# Nanobody variants against a TerB family protein

The target was a TerB family tellurite resistance protein from Bacteroidaceae.

Target sequence: MIFTGQELSAILKMAMAIAASDGHISSEETALMAIELMRFGVDEEKTKIISSKAANLDFAEACVTISKMTNEEKKYVTAYLGTIICADGKIEDSEIKTWALVTTICDLPKMSLREAIELMGKL

Starting nanobody, numbered sequentially along the chain: DVQLVESGGGLVQPGGSLRLSCAASESFFRLSNYAWYRQGPGEQRELVAVIDFGGITYYADSVKGRFTISRDNAKNMVYLLMSNLRPEDTAVYYCNRIRYGPWGQGTQVTVSS

A model of the two together, with the target as the first chain:
């Protein structure tokens, strides 16, 4: 599965929105964004460009970009965002609510956290 | 919840090597992202290296090229191979699942001539 730089920036924007209960970009968030980009074959130099684009992308633009993805791409995005919630060992109510909101606004498929974990485990 | 036990620290000379180990006791190990952190005397805890569930790694600039993080999904282990150690690497090293709050006891690494 291949995403464009704009699609990756939109995904990162939504990941940041879900995790933003912390209020600031931490070293952990920086590391996770870099890892996600490397998973899709983005080299370290391009990581800065895509991360900067995500930071400057407004929420509505990110939603529109995600809503235009294929159904298979949308399944991946929903599962990935869901696993962010449970990968850190704490499930915050605000993270669940933001995930549900993003799912609705971006026209993403409904998925339980269990389904998200199972889907990402197959990849 | 998550139980993480760090080991492998010790006293080493500058330029030396150590391998730290982290035993994780949790059912979601294969889907979880782990990190090593360190805290020097009077300093804030800082991120050293990250490994995601798929094995992709990230390193702080201060250790890039000298440290290697790895994982063994069959044994639920995370490792940190530290090479070319410097006095500035002296710290208590902690392993944790990313964004997990509770910290273990850590393992002391001391680099001194």
């Amino acid at each position: 599965m291949i995403f464009t730089g704009q699609e990756l920036s939109a995904i990162l924007k939504m990941a940041m929105a879900i995790a933003a209960s912390d209020g600031h970009i931490s070293s952990e968030e920086t590391a996770l964004m870099a890892i996600e980009l490397m998973r899709f074959g983005v080299d370290e130099e391009k990581t800065k460009i895509i991360s900067s684009k995500a930071a400057n992308l407004d929420f509505a633009e990110a939603c529109v970009t995600i809503s235009k993805m294929t159904n298979e791409e949308k399944k991946y995005v929903t599962a990935y965002l869901g696993t962010i919630i449970c990968a850190d060992g704490k499930i915050e109510d605000s993270e669940i609510k933001t995930w549900a909101l993003v799912t609705t606004i971006c026209d993403l498929p409904k998925m339980s956290l269990r389904e998200a974990i199972e889907l990402m485990g197959k990849l | 919840d998550v139980q993480l036990v760090e080991s492998g620290g010790g006293l080493v000379q500058p330029g030396g090597s150590l391998r730290l180990s982290c035993a994780a006791s949790e059912s979601f190990f294969r889907l979880s992202n782990y990190a090593w952190y360190r805290q020097g005397p009077g300093e804030q805890r800082e991120l050293v290296a990250v490994i995601d569930f798929g094995g992709i790694t990230y390193y702080a600039d201060s250790v890039k090229g000298r440290f290697t993080i790895s994982r063994d999904n069959a044994k639920n282990m995370v490792y940190l191979l530290m090479s070319n150690l410097r006095p500035e690497d002296t710290a208590v090293y902690y392993c944790n699942r990313i964004r997990y709050g509770p910290w273990g006891q850590g393992t002391q690494v001391t680099v001194s001539s």

All structures and effects on binding described here were inferred from computed predictions, not measured.

## CDR1 and the target's C-terminal end

The first variant changed L to I at binder position 31, where the leucine had rested against target I117. With this replacement, the binder was predicted to bind more tightly. I31 lay against target G121 instead, while binder R99 gained a hydrogen bond to the backbone of target T83 and a contact with A87. The differently branched side chain may have let both loops settle better. This variant became the template.

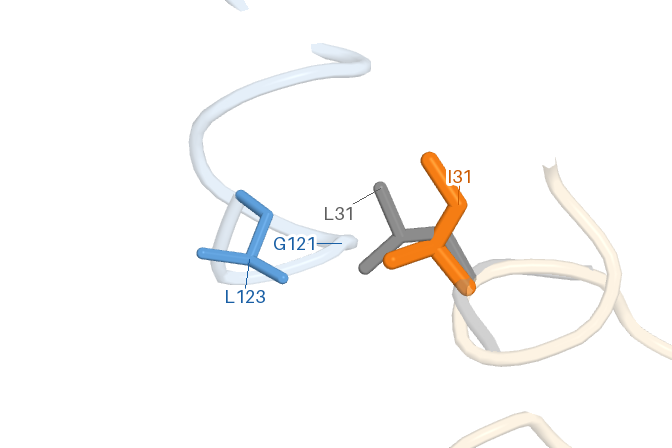
L to I at position 31 near target G121 and L123, with the old binder laid onto the new pose (old side chain gray, new orange, target residues blue). Here and below, any dashes link polar atoms that lie close in one sampled model; only those that persist from model to model count as bonds in the text.

## CDR2 and the target helix around I35

The next variant combined R to K at position 30, N to D at 33, D to E at 52 and Y to V at 58. Binder R30 had no stable contact, and N33 grazed target L32. D52 lay on target I35 and formed a salt bridge with R39, while Y58 covered A31, A34 and I35. The set appeared to impair predicted binding severely, leaving no reliable pose. Valine probably covered too little of the helix, although any of the replacements could have contributed.

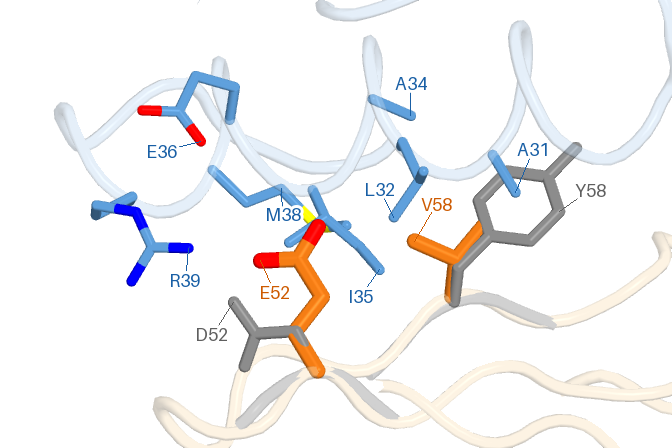
Y to V at 58 and D to E at 52, laid onto the earlier pose beside target A31, A34, I35 and R39.

Another variant changed F to S at position 53, Y to R at 58, Y to E at 59 and Y to F at 100. Besides Y58, only F53 and Y100 reached the target, the former brushing R39, M120 and G121 and the latter G89. Predicted binding suffered badly, and the complex could not be modelled with confidence. A charge on the nonpolar patch beneath Y58 was one plausible cause.

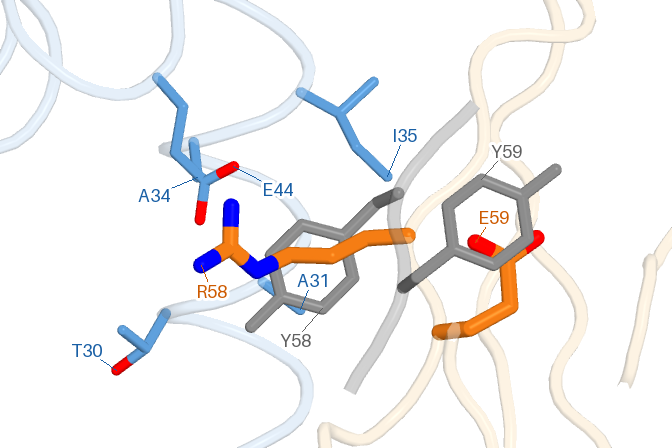
Y to R at 58 and Y to E at 59, with target A31, A34, I35 and E44.

I to T at position 31, D to S at 52, F to Y at 53 and I to L at 98 came together. Binder I31 had touched target G121, D52 had paired with R39, F53 had been peripheral, and I98 had sat on L32 and A87. The result was likely a poorer binder than the template, by prediction. Y53 met target L123 and hydrogen-bonded to its backbone, and L98 lay on E28 and L32. However, T31 and S52 made only faint contacts. The salt bridge disappeared, as did binder V50's contact with target A31 and R99's bond to T83, and these losses may have outweighed the gains.

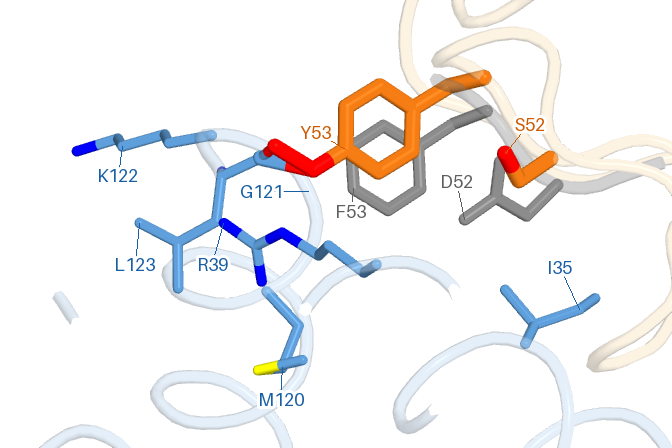
F to Y at 53 and D to S at 52, with target I35, R39 and L123.

V to I at position 50 was paired with F to L at 53. Binder V50 had fitted against target A31 and I35, whereas F53 had made only glancing contacts. Per the model, binding moved sharply downward, with no dependable pose. The earlier contacts did not explain so large an effect from such mild replacements.

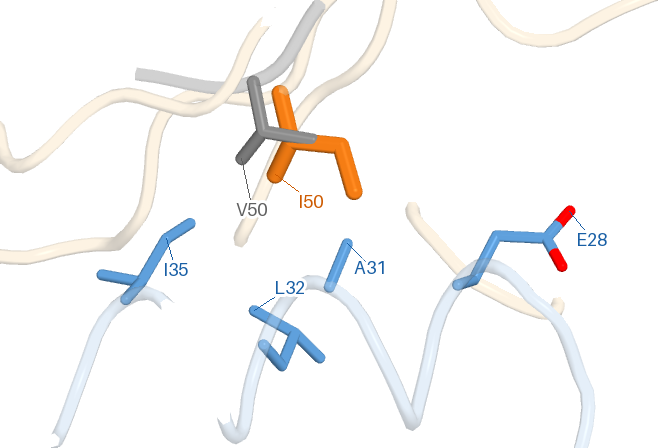
V to I at 50, with target E28, A31, L32 and I35.

The following variant changed R to N at position 30, I to V at 31, D to T at 52 and F to M at 53. Of the old residues, I31 on target G121 and D52 on I35 and R39 had made the firm contacts. With these replacements, the modelled binder appeared to bind far less tightly and had no settled position. Threonine could not form the salt bridge and valine had less reach, but their effects were not separable.

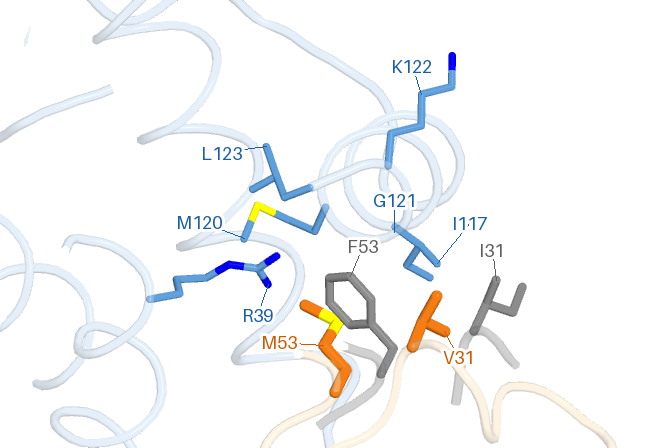
F to M at 53 and I to V at 31, with target R39, I117 and M120 through L123.

D to Q at position 52, T to M at 57, Y to W at 58 and I to F at 98 were tried together. Binder D52, Y58 and I98 had all leaned on the target helix, and T57 had skimmed I35 and M38. The combination appeared to impair predicted binding heavily, and no trustworthy pose emerged. Larger side chains at several close contacts may have crowded the helix.

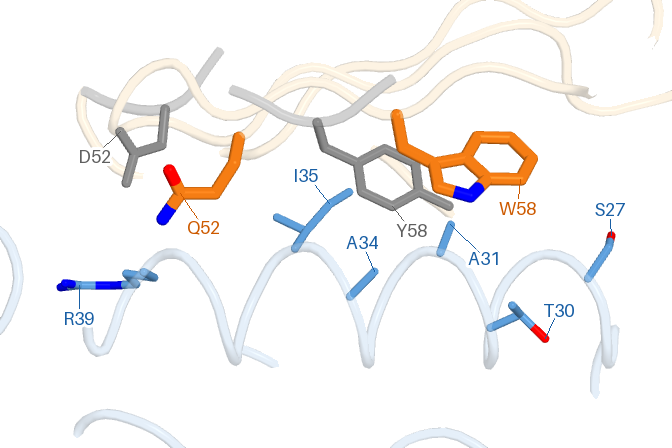
Y to W at 58 and D to Q at 52, with target A31, A34, I35 and R39.

V to M at position 50 was tested alone, at the binder's contact with target A31 and I35. Predicted binding suffered. M50 kept those neighbours and also reached target E28 and L32, but binder R99 lost touch with A87. In this template, the longer side chain may have disturbed the seating of CDR3.

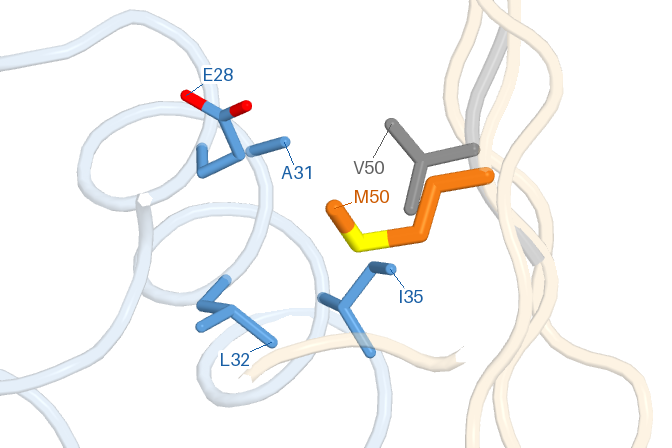
V to M at 50, with target E28, A31, L32 and I35.

One variant joined D to N at position 52 with I to E at 98, R to K at 99 and Y to F at 100. Binder D52 had paired with target R39, I98 had touched L32 and A87, and Y100 had grazed G89. R99 had lain along T83, C86 and A87, hydrogen-bonding to the backbone of the first two. The model made this likely a much poorer binder than the template, without a credible pose. A glutamate against nonpolar residues and near acidic target E28 was one possible liability.

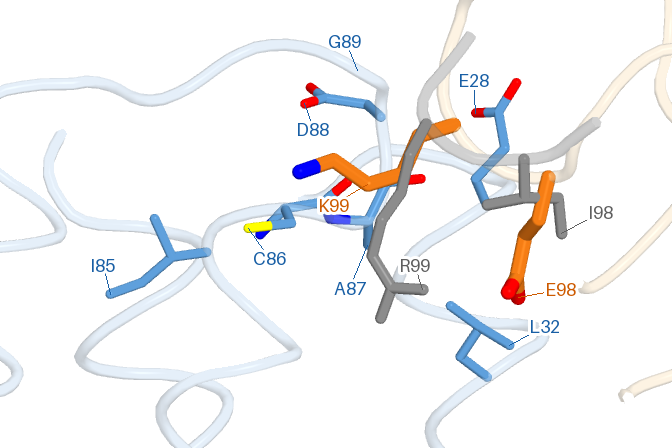
R to K at 99 and I to E at 98, laid onto the earlier pose beside target E28, L32, C86 and A87.

D to F at position 52, on its own, replaced the binder's contact with target I35 and R39. Per the model, binding moved steeply downward, and the pose became uncertain. The site probably suited a short acidic side chain, and the ring both removed the charge and added bulk.

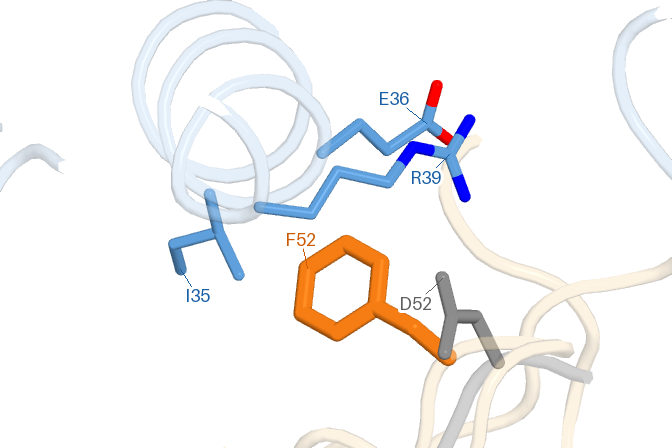
D to F at 52, with target I35, E36 and R39.

## CDR1 and CDR3 around target L32, A87 and I117

R to I at position 30 accompanied I to F at 98. Binder R30 had no lasting partner, while I98 sat against target L32 and A87. With this pair, the binder was predicted to bind much less tightly and could not be placed reliably. Both variants carrying F98 had fared this way, suggesting that the ring fitted poorly, though it was never tested alone.

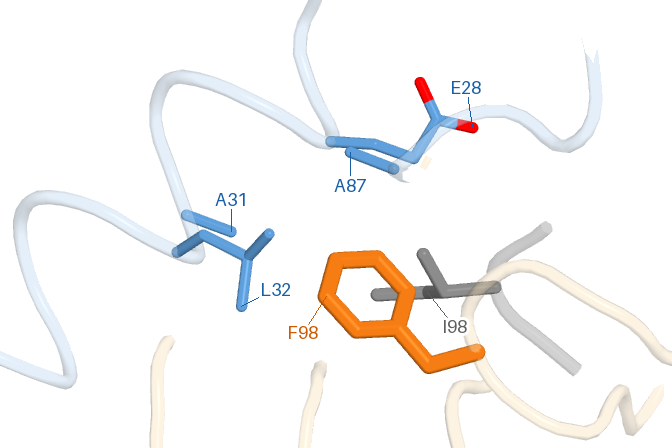
I to F at 98, with target E28, A31, L32 and A87.

Next came I to Y at position 31 and T to N at 57. Binder I31 had rested on target G121, and T57 had brushed I35 and M38. The pair appeared to impair predicted binding. N57 kept the same light contacts, but Y31 moved onto target I117 and the pose shifted. Binder R97 bonded to the backbone of target D88, I98 reached E28, and R99 met A19 while losing its bond to T83 and its packing on C86 and A87. The large ring may have pushed CDR3 into a less favorable position.

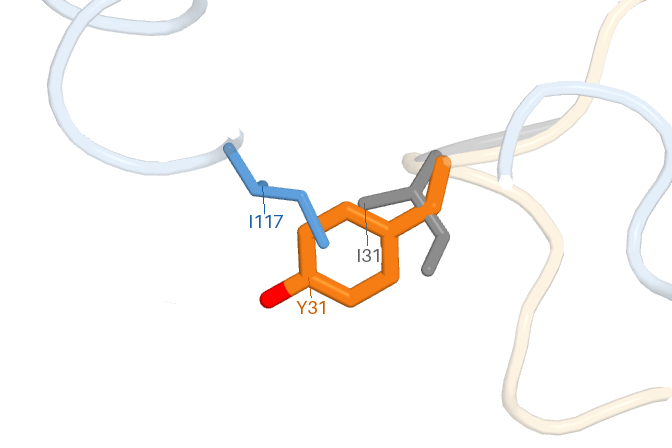
I to Y at 31 beside target I117, with the old binder laid onto the new pose.

A further variant changed S to K at position 32, N to Y at 33, R to T at 97 and I to L at 98. Binder S32 and R97 had no consistent contacts, N33 only grazed target L32, and I98 lay on L32 and A87. Predicted binding improved. Y33 covered target L32 and I35 and hydrogen-bonded to E36. K32 reached M120 and the backbone of L123, despite lying near the like charge of R39. L98 touched E28 and L32 and formed a backbone-to-backbone hydrogen bond with G89, while T97 stayed clear. Binder R99 exchanged target A87 for I117. The fuller CDR1 contact plausibly helped, but no single replacement could be credited. All four were carried into the new template.

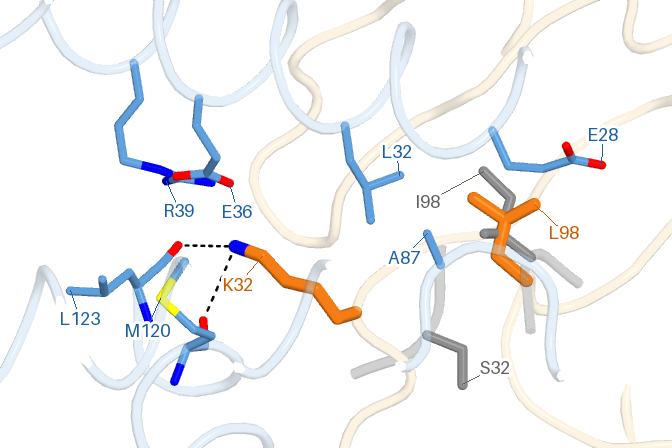
I to L at 98 and S to K at 32, with target E28, L32, R39, M120 and L123.

R to S at position 30, K to S at 32, R to K at 99 and Y to G at 100 followed. Binder R30 had by then acquired a hydrogen bond to the backbone of target G121. K32 had touched M120 and L123, R99 had rested on I117, and Y100 had skimmed G89. By prediction, this was likely a poorer binder than the template. S30 had no regular contact and the other new residues only faint ones, although binder L98 gained a backbone bond to target D88. The shorter side chains together probably gave up too much contact.

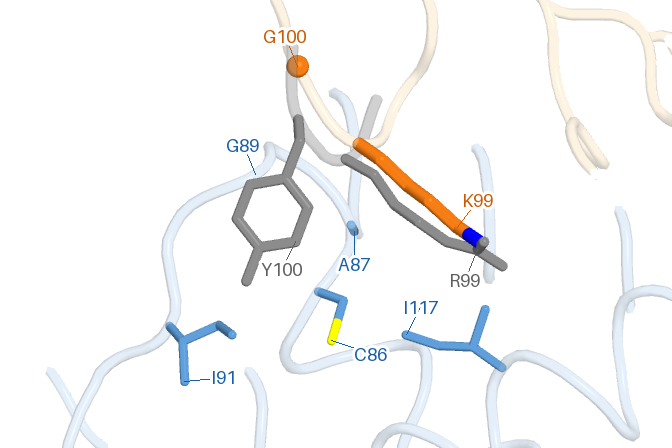
R to K at 99 and Y to G at 100, with target C86, A87, G89 and I117.

## The binder face over target A31 to R39

Y to F at position 33, V to L at 50, D to L at 52 and R to S at 99 were combined. Binder Y33 had bonded to target E36, V50 had touched A31 and I35, and R99 had lain on I117. D52 had paired with R39 while sitting near the like charge of E36. Per the model, binding moved far downward, with no convincing pose. Losing both the tyrosine hydroxyl and the aspartate charge may have left the helix's charged residues without partners.

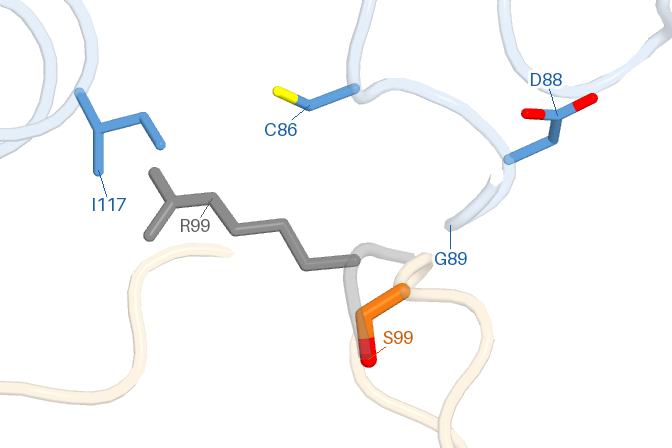
R to S at 99, laid onto the earlier pose beside target C86, D88, G89 and I117.

R to S at position 30 was then paired with V to M at 50. Binder R30 had bonded to the backbone of target G121, and V50 had sat on A31 and I35. With these replacements, the binder was predicted to bind more tightly. S30 merely brushed G121, and M50 kept valine's neighbours, so the contacts did not explain the gain. M50 no longer reached target E28 and L32 as it had when tried alone, suggesting that its effect depended on the surrounding binder residues. Both replacements entered the template.

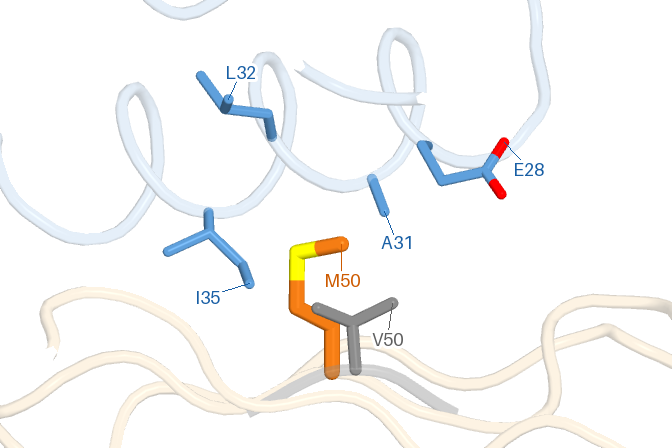
V to M at 50, with target E28, A31, L32 and I35.

Y to E at position 58 alone replaced the binder ring lying over target A31, A34 and I35. It appeared to impair predicted binding drastically, leaving the pose undetermined. Glutamate offered less nonpolar surface and brought a charge to a patch that probably could not compensate for it.

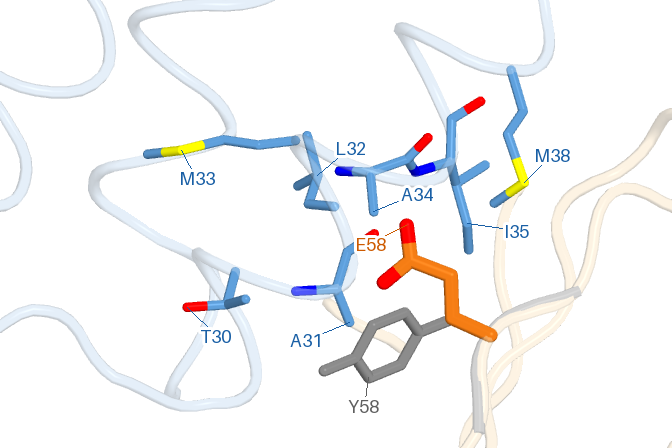
Y to E at 58, laid onto the earlier pose beside target A31, A34, I35 and M38.

Another variant changed K to V at position 32, Y to M at 33, I to F at 51 and Y to L at 58. Binder K32 had been near target R39, and I51 had grazed I35. Y33 had covered L32 and I35 and bonded to E36, while Y58 had covered A31, A34 and I35. Predicted binding suffered greatly, and no reliable complex resulted. The loss of both tyrosines was a likely cause, since aliphatic side chains could not reproduce their flat surfaces or the bond to E36.

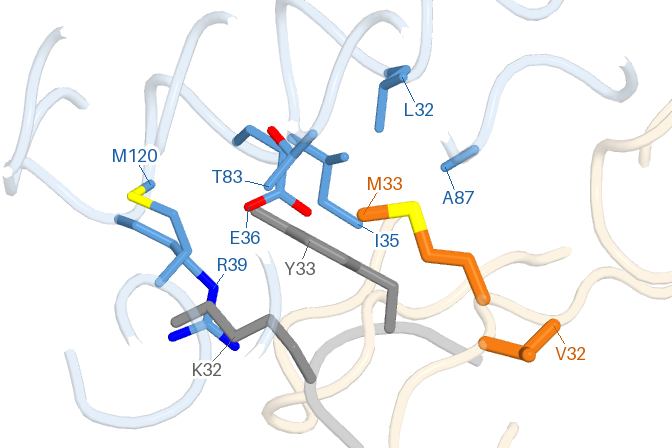
Y to M at 33 and K to V at 32, with target L32, I35, E36 and R39.

## The interface as a whole

The best design carried S30, I31, K32, Y33, M50, T97 and L98. It was predicted to bind far better than the starting nanobody, with a confidently modelled interface.

Final sequence: DVQLVESGGGLVQPGGSLRLSCAASESFFSIKYYAWYRQGPGEQRELVAMIDFGGITYYADSVKGRFTISRDNAKNMVYLLMSNLRPEDTAVYYCNTLRYGPWGQGTQVTVSS

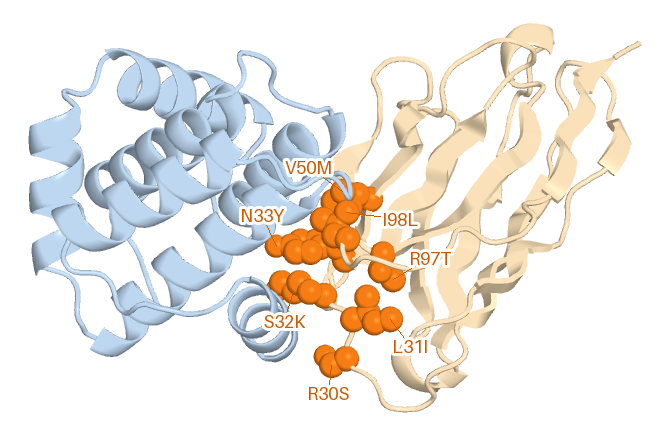
The final complex, with the target pale blue, the binder pale orange and side chains differing from the start as orange spheres.

The predictions favored broad nonpolar coverage of the target helix around I35. Binder Y33, M50, D52, I56 and Y58 all met that residue, with M50 and Y58 extending over A31 and I56 over M38 and R39. Polar partners lined the edges: binder Y33 with target E36, Y37 with E28, and K64 with E44. Binder L47 rested on target S27, though framework positions were never varied. In CDR3, L98, R99 and Y100 lay on target A87, I117 and G89, respectively.

The clearest predicted preferences were for tyrosine at binder position 58 and aspartate at 52. Every variant that changed either fared worse, including a single replacement at each. D52's salt bridge with target R39 was absent from the final model, however, so its small size may have mattered as well as its charge. The predictions also favored isoleucine at 31, a tyrosine at 33 and an aliphatic residue at 98, the last two supported only by combined replacements. Methionine at 50 was favored only in the later setting. The changes to avoid were charge over the target's A31, A34 and I35 patch, a bulky ring at binder position 52 or probably 98, and shortening several CDR1 and CDR3 side chains at once.